Biochemist: The target is a Rap1a/Tai family immunity protein from Desulfobulbus sp., possibly a single domain of it: MKFFIVALSLLMASMAHAAENREFHVKNAEGLVEICGVSKEDPQYEKAKAFCHGYLVGAYQYYNATVEEKDRFICSSNQNISLSEVTNSFVAWAKRHPEYMKDQAADTLFRYLGEKYPCGSGK

The starting design is a 92-residue minibinder: MSKEERARENAKKLLEVIKEFLESGGIKEFLKGPEAFPDEFLEPMEYFLGLSAVMKNLIEPLDDPEERKEFLEELEKYKKEFEKEYEKLKKS

A model of the two together, with the target as the first chain:
Amino acid sequence: MKFFIVALSLLMASMAHAAENREFHVKNAEGLVEICGVSKEDPQYEKAKAFCHGYLVGAYQYYNATVEEKDRFICSSNQNISLSEVTNSFVAWAKRHPEYMKDQAADTLFRYLGEKYPCGSGK
Amino acid sequence: MSKEERARENAKKLLEVIKEFLESGGIKEFLKGPEAFPDEFLEPMEYFLGLSAVMKNLIEPLDDPEERKEFLEELEKYKKEFEKEYEKLKKS
């Protein structure tokens, strides 16, 4: 009983996950904000949240790889930061900054993160 | 440096970071880092879904579709390696 139920659940999750991951496309910051801001009532909410969280982490890893220590402008060490809090705050901030919506999504995200977590503000 | 040249350089750097994480035993070390949103666990698929989307953005300025395809294929190779290592960790 337990073994059969577990196997069935894993199979169902794998098929659903693969079929639905192709729907999200990020052309620019507007696209990212749209995905990250999807309402909890939307049937796509869990997939949009997963995509959004993955994008945030992947983009931050890209920042870590491409910005040399001397040029770092996002200083979030020593802060306990949740992906959900960053997501909601980023979406709200982005809506107040329509001038960035046609920029690359990662660049706009880094602008927010640098404004929210500036270097030298750890007092 | 042109937008295309910057895009190519940045896409290469992203692949190097991914390669380094896989070669160093990667998944848990990446997800443990205080600099990478500590305290929240990501499923491996969420991670690569995000990296795939970032790579697609980075390579968009490249004019040659075969070059864009090569970057995406290399990322897909690393994704498969990542999934293998993650499954091993779950079973150990």

Where do they meet?

Structural biologist: Mainly along the target helix running from A50 to T66. The binder's first helix lies against target Q61, Y62, A65 and T66, a loop reaches target V57 and L83, and the second helix covers target F51, Y55 and G58. These structures, and every change in binding we discuss, are computed rather than measured.

Biochemist: The first trial makes P38A, E40I and E60D in the binder. What do the originals touch?

Structural biologist: P38 grazes target Q79 to I81, E40 rests on target S82 and L83 and hydrogen-bonds to the L83 backbone, and E60 has no steady partner. The variant ranks lower, with no reliable pose. Losing that hydrogen bond or proline's stiffness may matter, but the effects can't be separated.

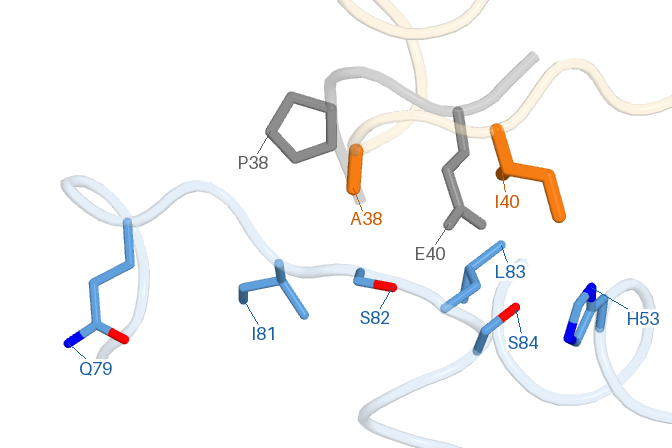
E40I and P38A near target I81, S82 and L83, with old side chains gray, new ones orange and target residues blue. In every panel, a dashed line is a polar contact in that particular model; the text follows the consensus of the predictions, so the two can differ.

Biochemist: What about V17Y, E46V, G50Y and A53M?

Structural biologist: On the target, V17 touches Q61 and A65, E46 touches A50, G50 brushes G54 and Y55, and A53 meets F51 and Y55. This set comes out behind in the prediction, and its placement is uncertain. Larger side chains at 17, 50 and 53 may crowd the interface.

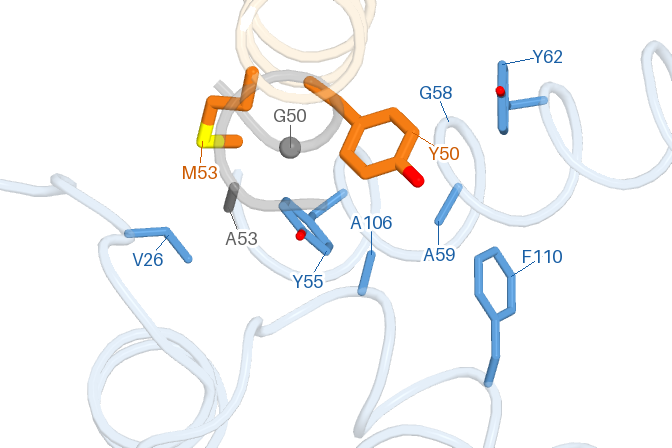
G50Y and A53M near target V26, Y55 and G58.

Biochemist: And L42V, E46D and K56E?

Structural biologist: L42 lies on target H53 and V57, E46 on target A50, and K56 makes no lasting contact. The combination is predicted to boost binding and becomes the working design. V42 keeps H53 and D46 keeps A50. Shorter side chains may fit the target helix better, though this trial isolates none.

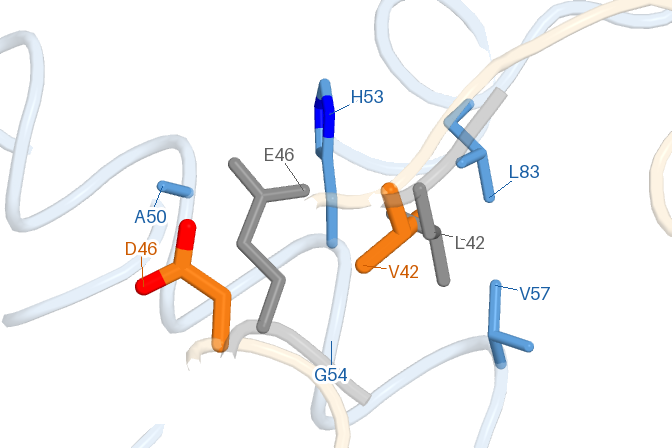
L42V and E46D beside target A50, H53 and V57.

Biochemist: Next come F37L, V42K and V54Q.

Structural biologist: F37 contacts target V57, V42 target H53, and V54 target Y55 and A59. The result is far inferior by the score, with no dependable pose. Plausibly, polar groups at 42 and 54 suit these packing sites poorly, while leucine offers less surface than phenylalanine.

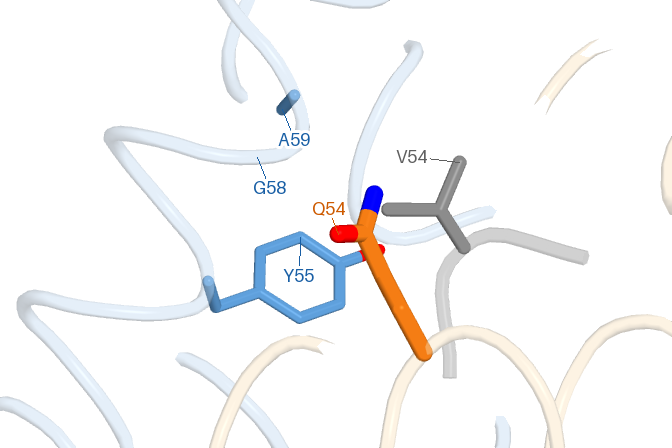
V54Q near target Y55, G58 and A59.

Biochemist: How do K13E and L58Y fare?

Structural biologist: K13 sits against target T66, and L58 against target Y62. The pair ranks lower. Both contacts survive and Y58 adds target Q104, but binder N10 stops packing on Y62. The bulkier ring may disturb that neighborhood, or the charge reversal may be responsible.

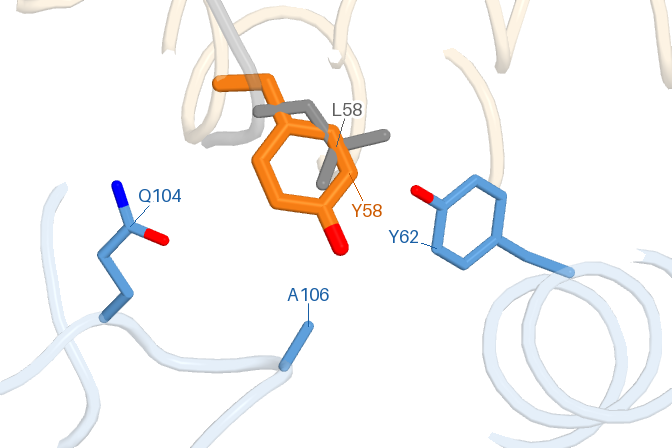
L58Y beside target Y62, Q104 and A106.

Biochemist: What does A36L do alone?

Structural biologist: A36 is a loop residue with no consistent target contact. The mutation comes out ahead in the prediction and is kept. L36 reaches target Y60 and S76, although binder F37 leaves target V57. Leucine probably buries surface that alanine is too short to cover.

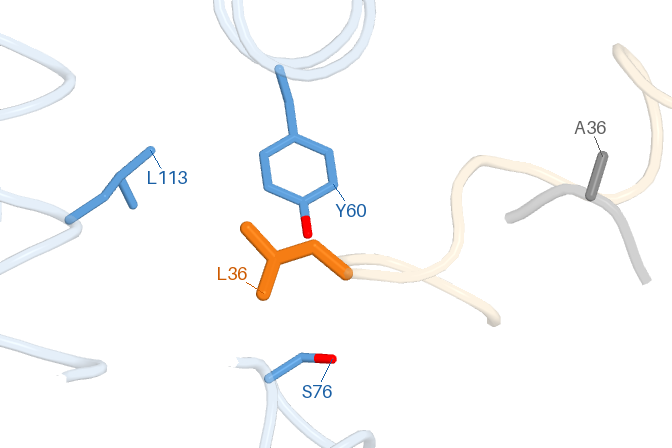
A36L near target Y60, S76 and L113, with the old binder laid onto the new pose.

Biochemist: Then N10D, L36A and D46E together?

Structural biologist: N10 packs against and hydrogen-bonds to target Y62, L36 has those new contacts, and D46 touches target A50. The prediction puts this variant far behind. D10 and E46 keep their partners and binder E40 gains hydrogen bonds, but A36 loses hold of the target. Given the previous trial, losing leucine likely explains part of the drop.

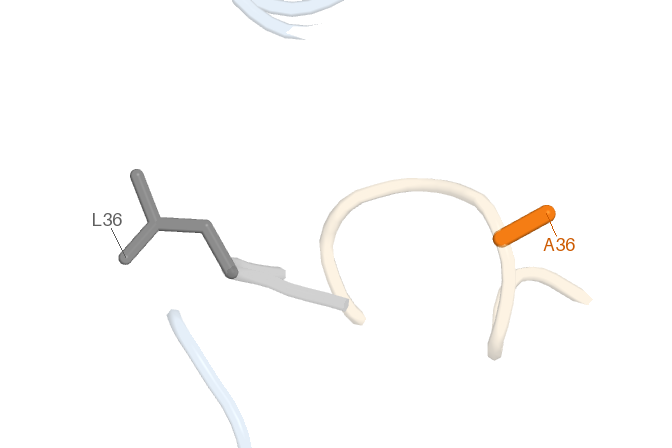
L36A, with the old binder laid onto the new pose and no target residue close enough to draw.

Biochemist: And D46E by itself?

Structural biologist: Again D46 starts on target A50. The mutation is predicted to diminish binding. E46 still touches A50, while binder F37 regains target V57 and binder N57 loses target Q104. The charge is unchanged, so the extra length may shift how the binder sits.

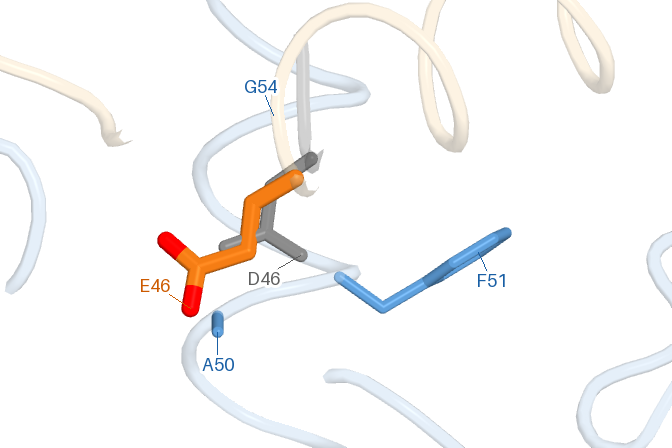
D46E beside target A50, F51 and G54.

Biochemist: What happens with V54I?

Structural biologist: V54 nestles against target Y55, A59 and Y62. Isoleucine is superior by the score and joins the working design. It keeps Y55 and A59, though not Y62 in this model, and binder N57 gains a hydrogen bond to the target K27 backbone. The added carbon may improve the fit while preserving valine's branching near the backbone.

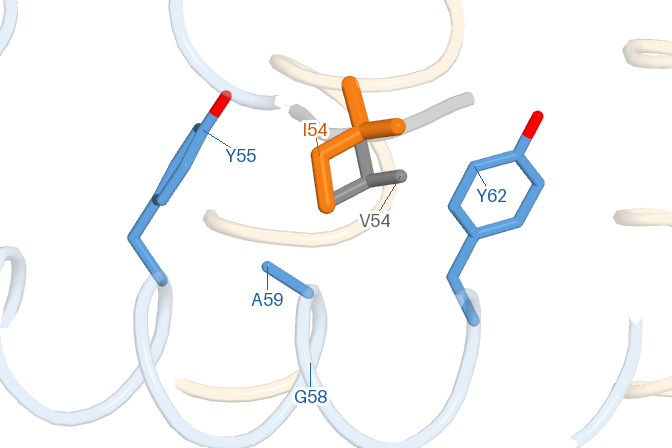
V54I among target Y55, G58, A59 and Y62.

Biochemist: And N57K?

Structural biologist: N57 hydrogen-bonds to the backbone of target V26 and K27, packs on target Q104 and bonds to it through its own backbone. Lysine ranks much lower and leaves the pose unresolved. Asparagine's short amide both donates and accepts hydrogen bonds, a role that a long, charged donor probably can't fill.

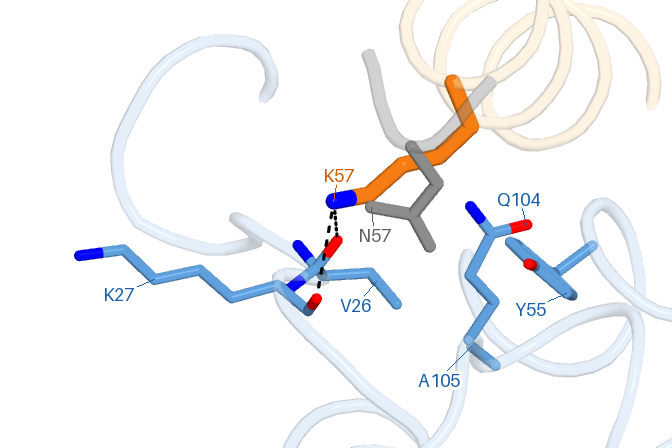
N57K near target V26, K27 and Q104.

Biochemist: What about K12E with M55F?

Structural biologist: Neither original holds a steady target contact. Together the mutations are predicted to boost binding, so both carry forward. The new residues don't engage the target either. Elsewhere, binder N10 picks up target Y62 and T66, binder E35 meets target Y60, and binder V17 leaves target A65. Any effect is presumably indirect.

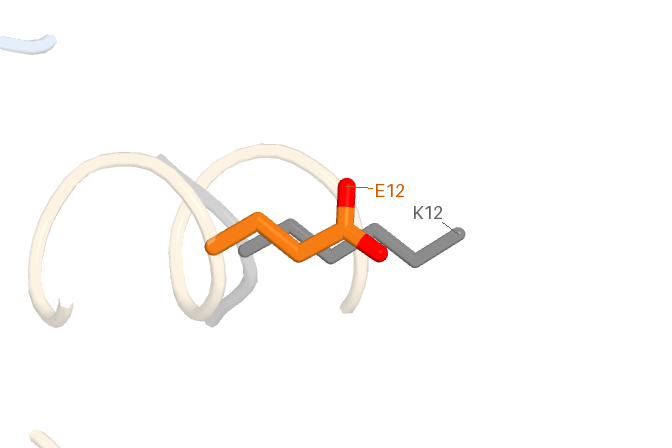
K12E, with no target residue near enough to show.

Biochemist: Now L36I, G50P and I54L.

Structural biologist: In the working design, L36 contacts target Y60, S76, L113 and Y117, G50 skims target F51, G54 and Y55, and I54 meets target Y55, A59 and Y62. This variant ranks far lower. I36 loses L113, L54 retains only Y55, and P50 presses on the residues glycine skimmed. Altered branching may spoil the fit, and proline may strain the helix or crowd the target.

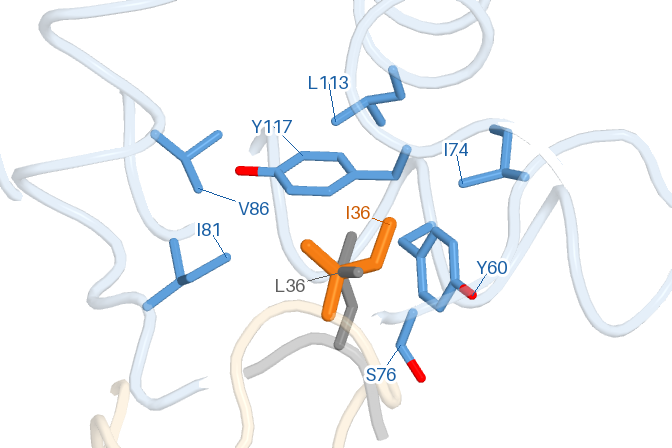
L36I among target Y60, S76, L113 and Y117.

Biochemist: How about A11L and E40A?

Structural biologist: A11 has no regular partner, and E40 rests on target S82 and L83. The prediction is essentially unchanged, so the working design stays. L11 makes no steady contact, and A40 keeps L83. The glutamate seems dispensable here, unless the mutations offset each other.

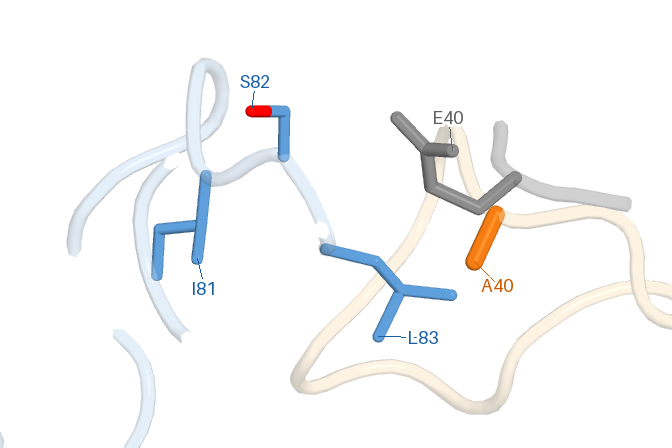
E40A beside target I81, S82 and L83.

Biochemist: And E40Q with D46K?

Structural biologist: E40 has those same partners, and D46 lies on target A50 and F51. The pair comes out far behind in the prediction, without a trustworthy pose. I suspect D46K more, since 40 appears to tolerate alanine, whereas even glutamate at 46 ranks lower, and lysine is longer still and oppositely charged.

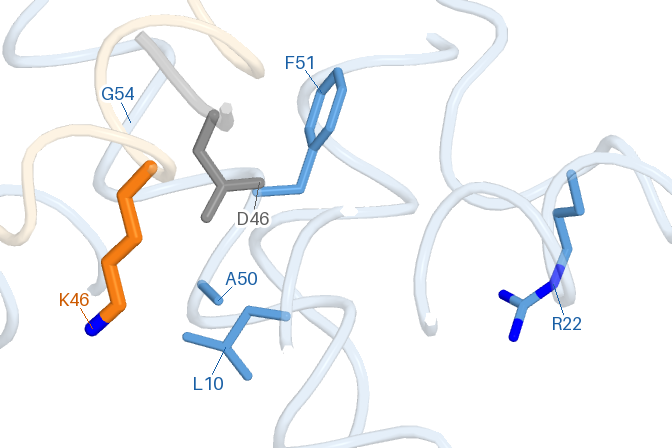
D46K near target R22, A50 and F51.

Biochemist: What do E4Q, G26A, L31V and F41Y do?

Structural biologist: None of the originals touches the target consistently. The set ranks higher and becomes the working design. Y41 just brushes target L83, binder E40 hydrogen-bonds to that residue's backbone, and binder N57 packs on target Q104. The loop may settle differently, but the contacts don't single out a mutation.

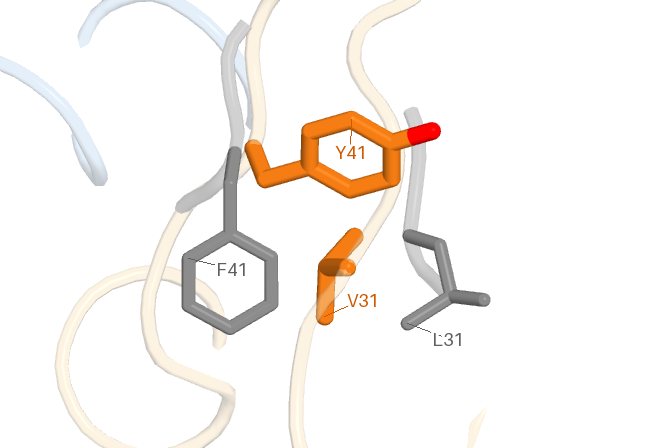
F41Y and L31V, with no target residue within drawing range.

Biochemist: And G50E, A53R and E60R?

Structural biologist: G50 lightly touches target F51 and Y55, A53 sits on target V26 and Y55, and E60 grazes target K27. These are predicted to diminish binding sharply, and no convincing pose emerges. Long, charged side chains probably lack room at 50 and 53, and R60 might repel K27.

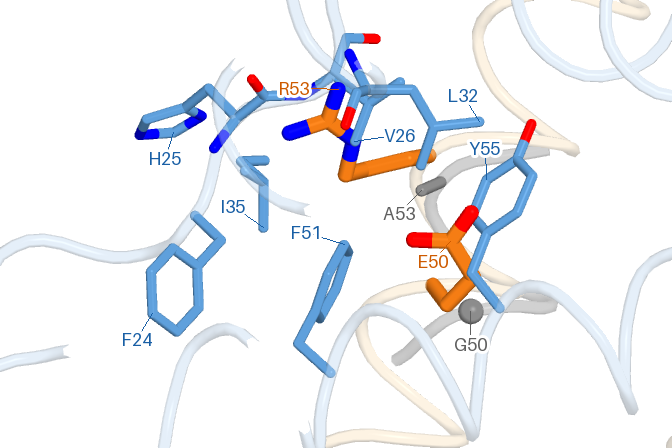
A53R and G50E near target V26, F51 and Y55, with the variant laid onto the earlier design's pose.

Biochemist: Which design is best overall?

Structural biologist: The one that adds E4Q, G26A, L31V and F41Y to the earlier L42V, E46D, K56E, A36L, V54I, K12E and M55F. It ranks far above the start, with a confidently predicted interface. Its sequence is: MSKQERARENAEKLLEVIKEFLESGAIKEFVKGPELFPDEYVEPMDYFLGLSAIFENLIEPLDDPEERKEFLEELEKYKKEFEKEYEKLKKS

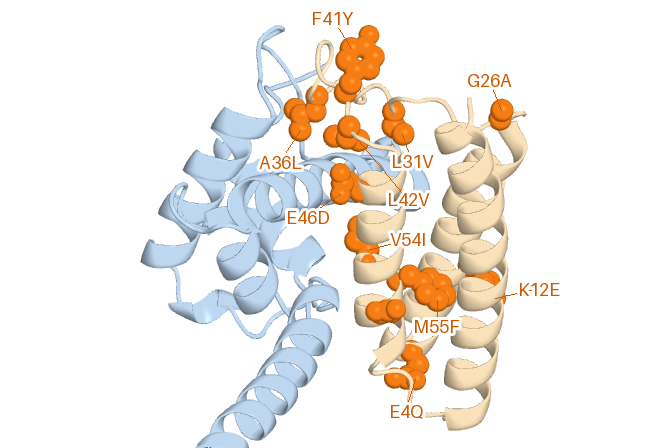
The final complex, with the target pale blue, the binder pale orange and side chains that differ from the start as orange spheres.

Biochemist: So what does this target want from a binder?

Structural biologist: The predictions favor leucine at binder 36 against target Y60, L113 and Y117, isoleucine at 54 against target Y55, A59 and Y62, and asparagine at 57 bonding to the target backbone at V26, K27 and A105. They also prefer a short aspartate at 46, by target A50 and F51. Single mutations support all of these.

With less certainty, they favor keeping binder F37 on target L56, I81, L83 and V86, V42 on target H53 and V57, and N10 and L58 around target Y62. Positions 50 and 53 seem best left small, though they were only changed in groups. The predictions argue against lengthening 46 or putting lysine at 57 and, more tentatively, against polar residues at 42 or 54 and swapping leucine and isoleucine at 36 and 54.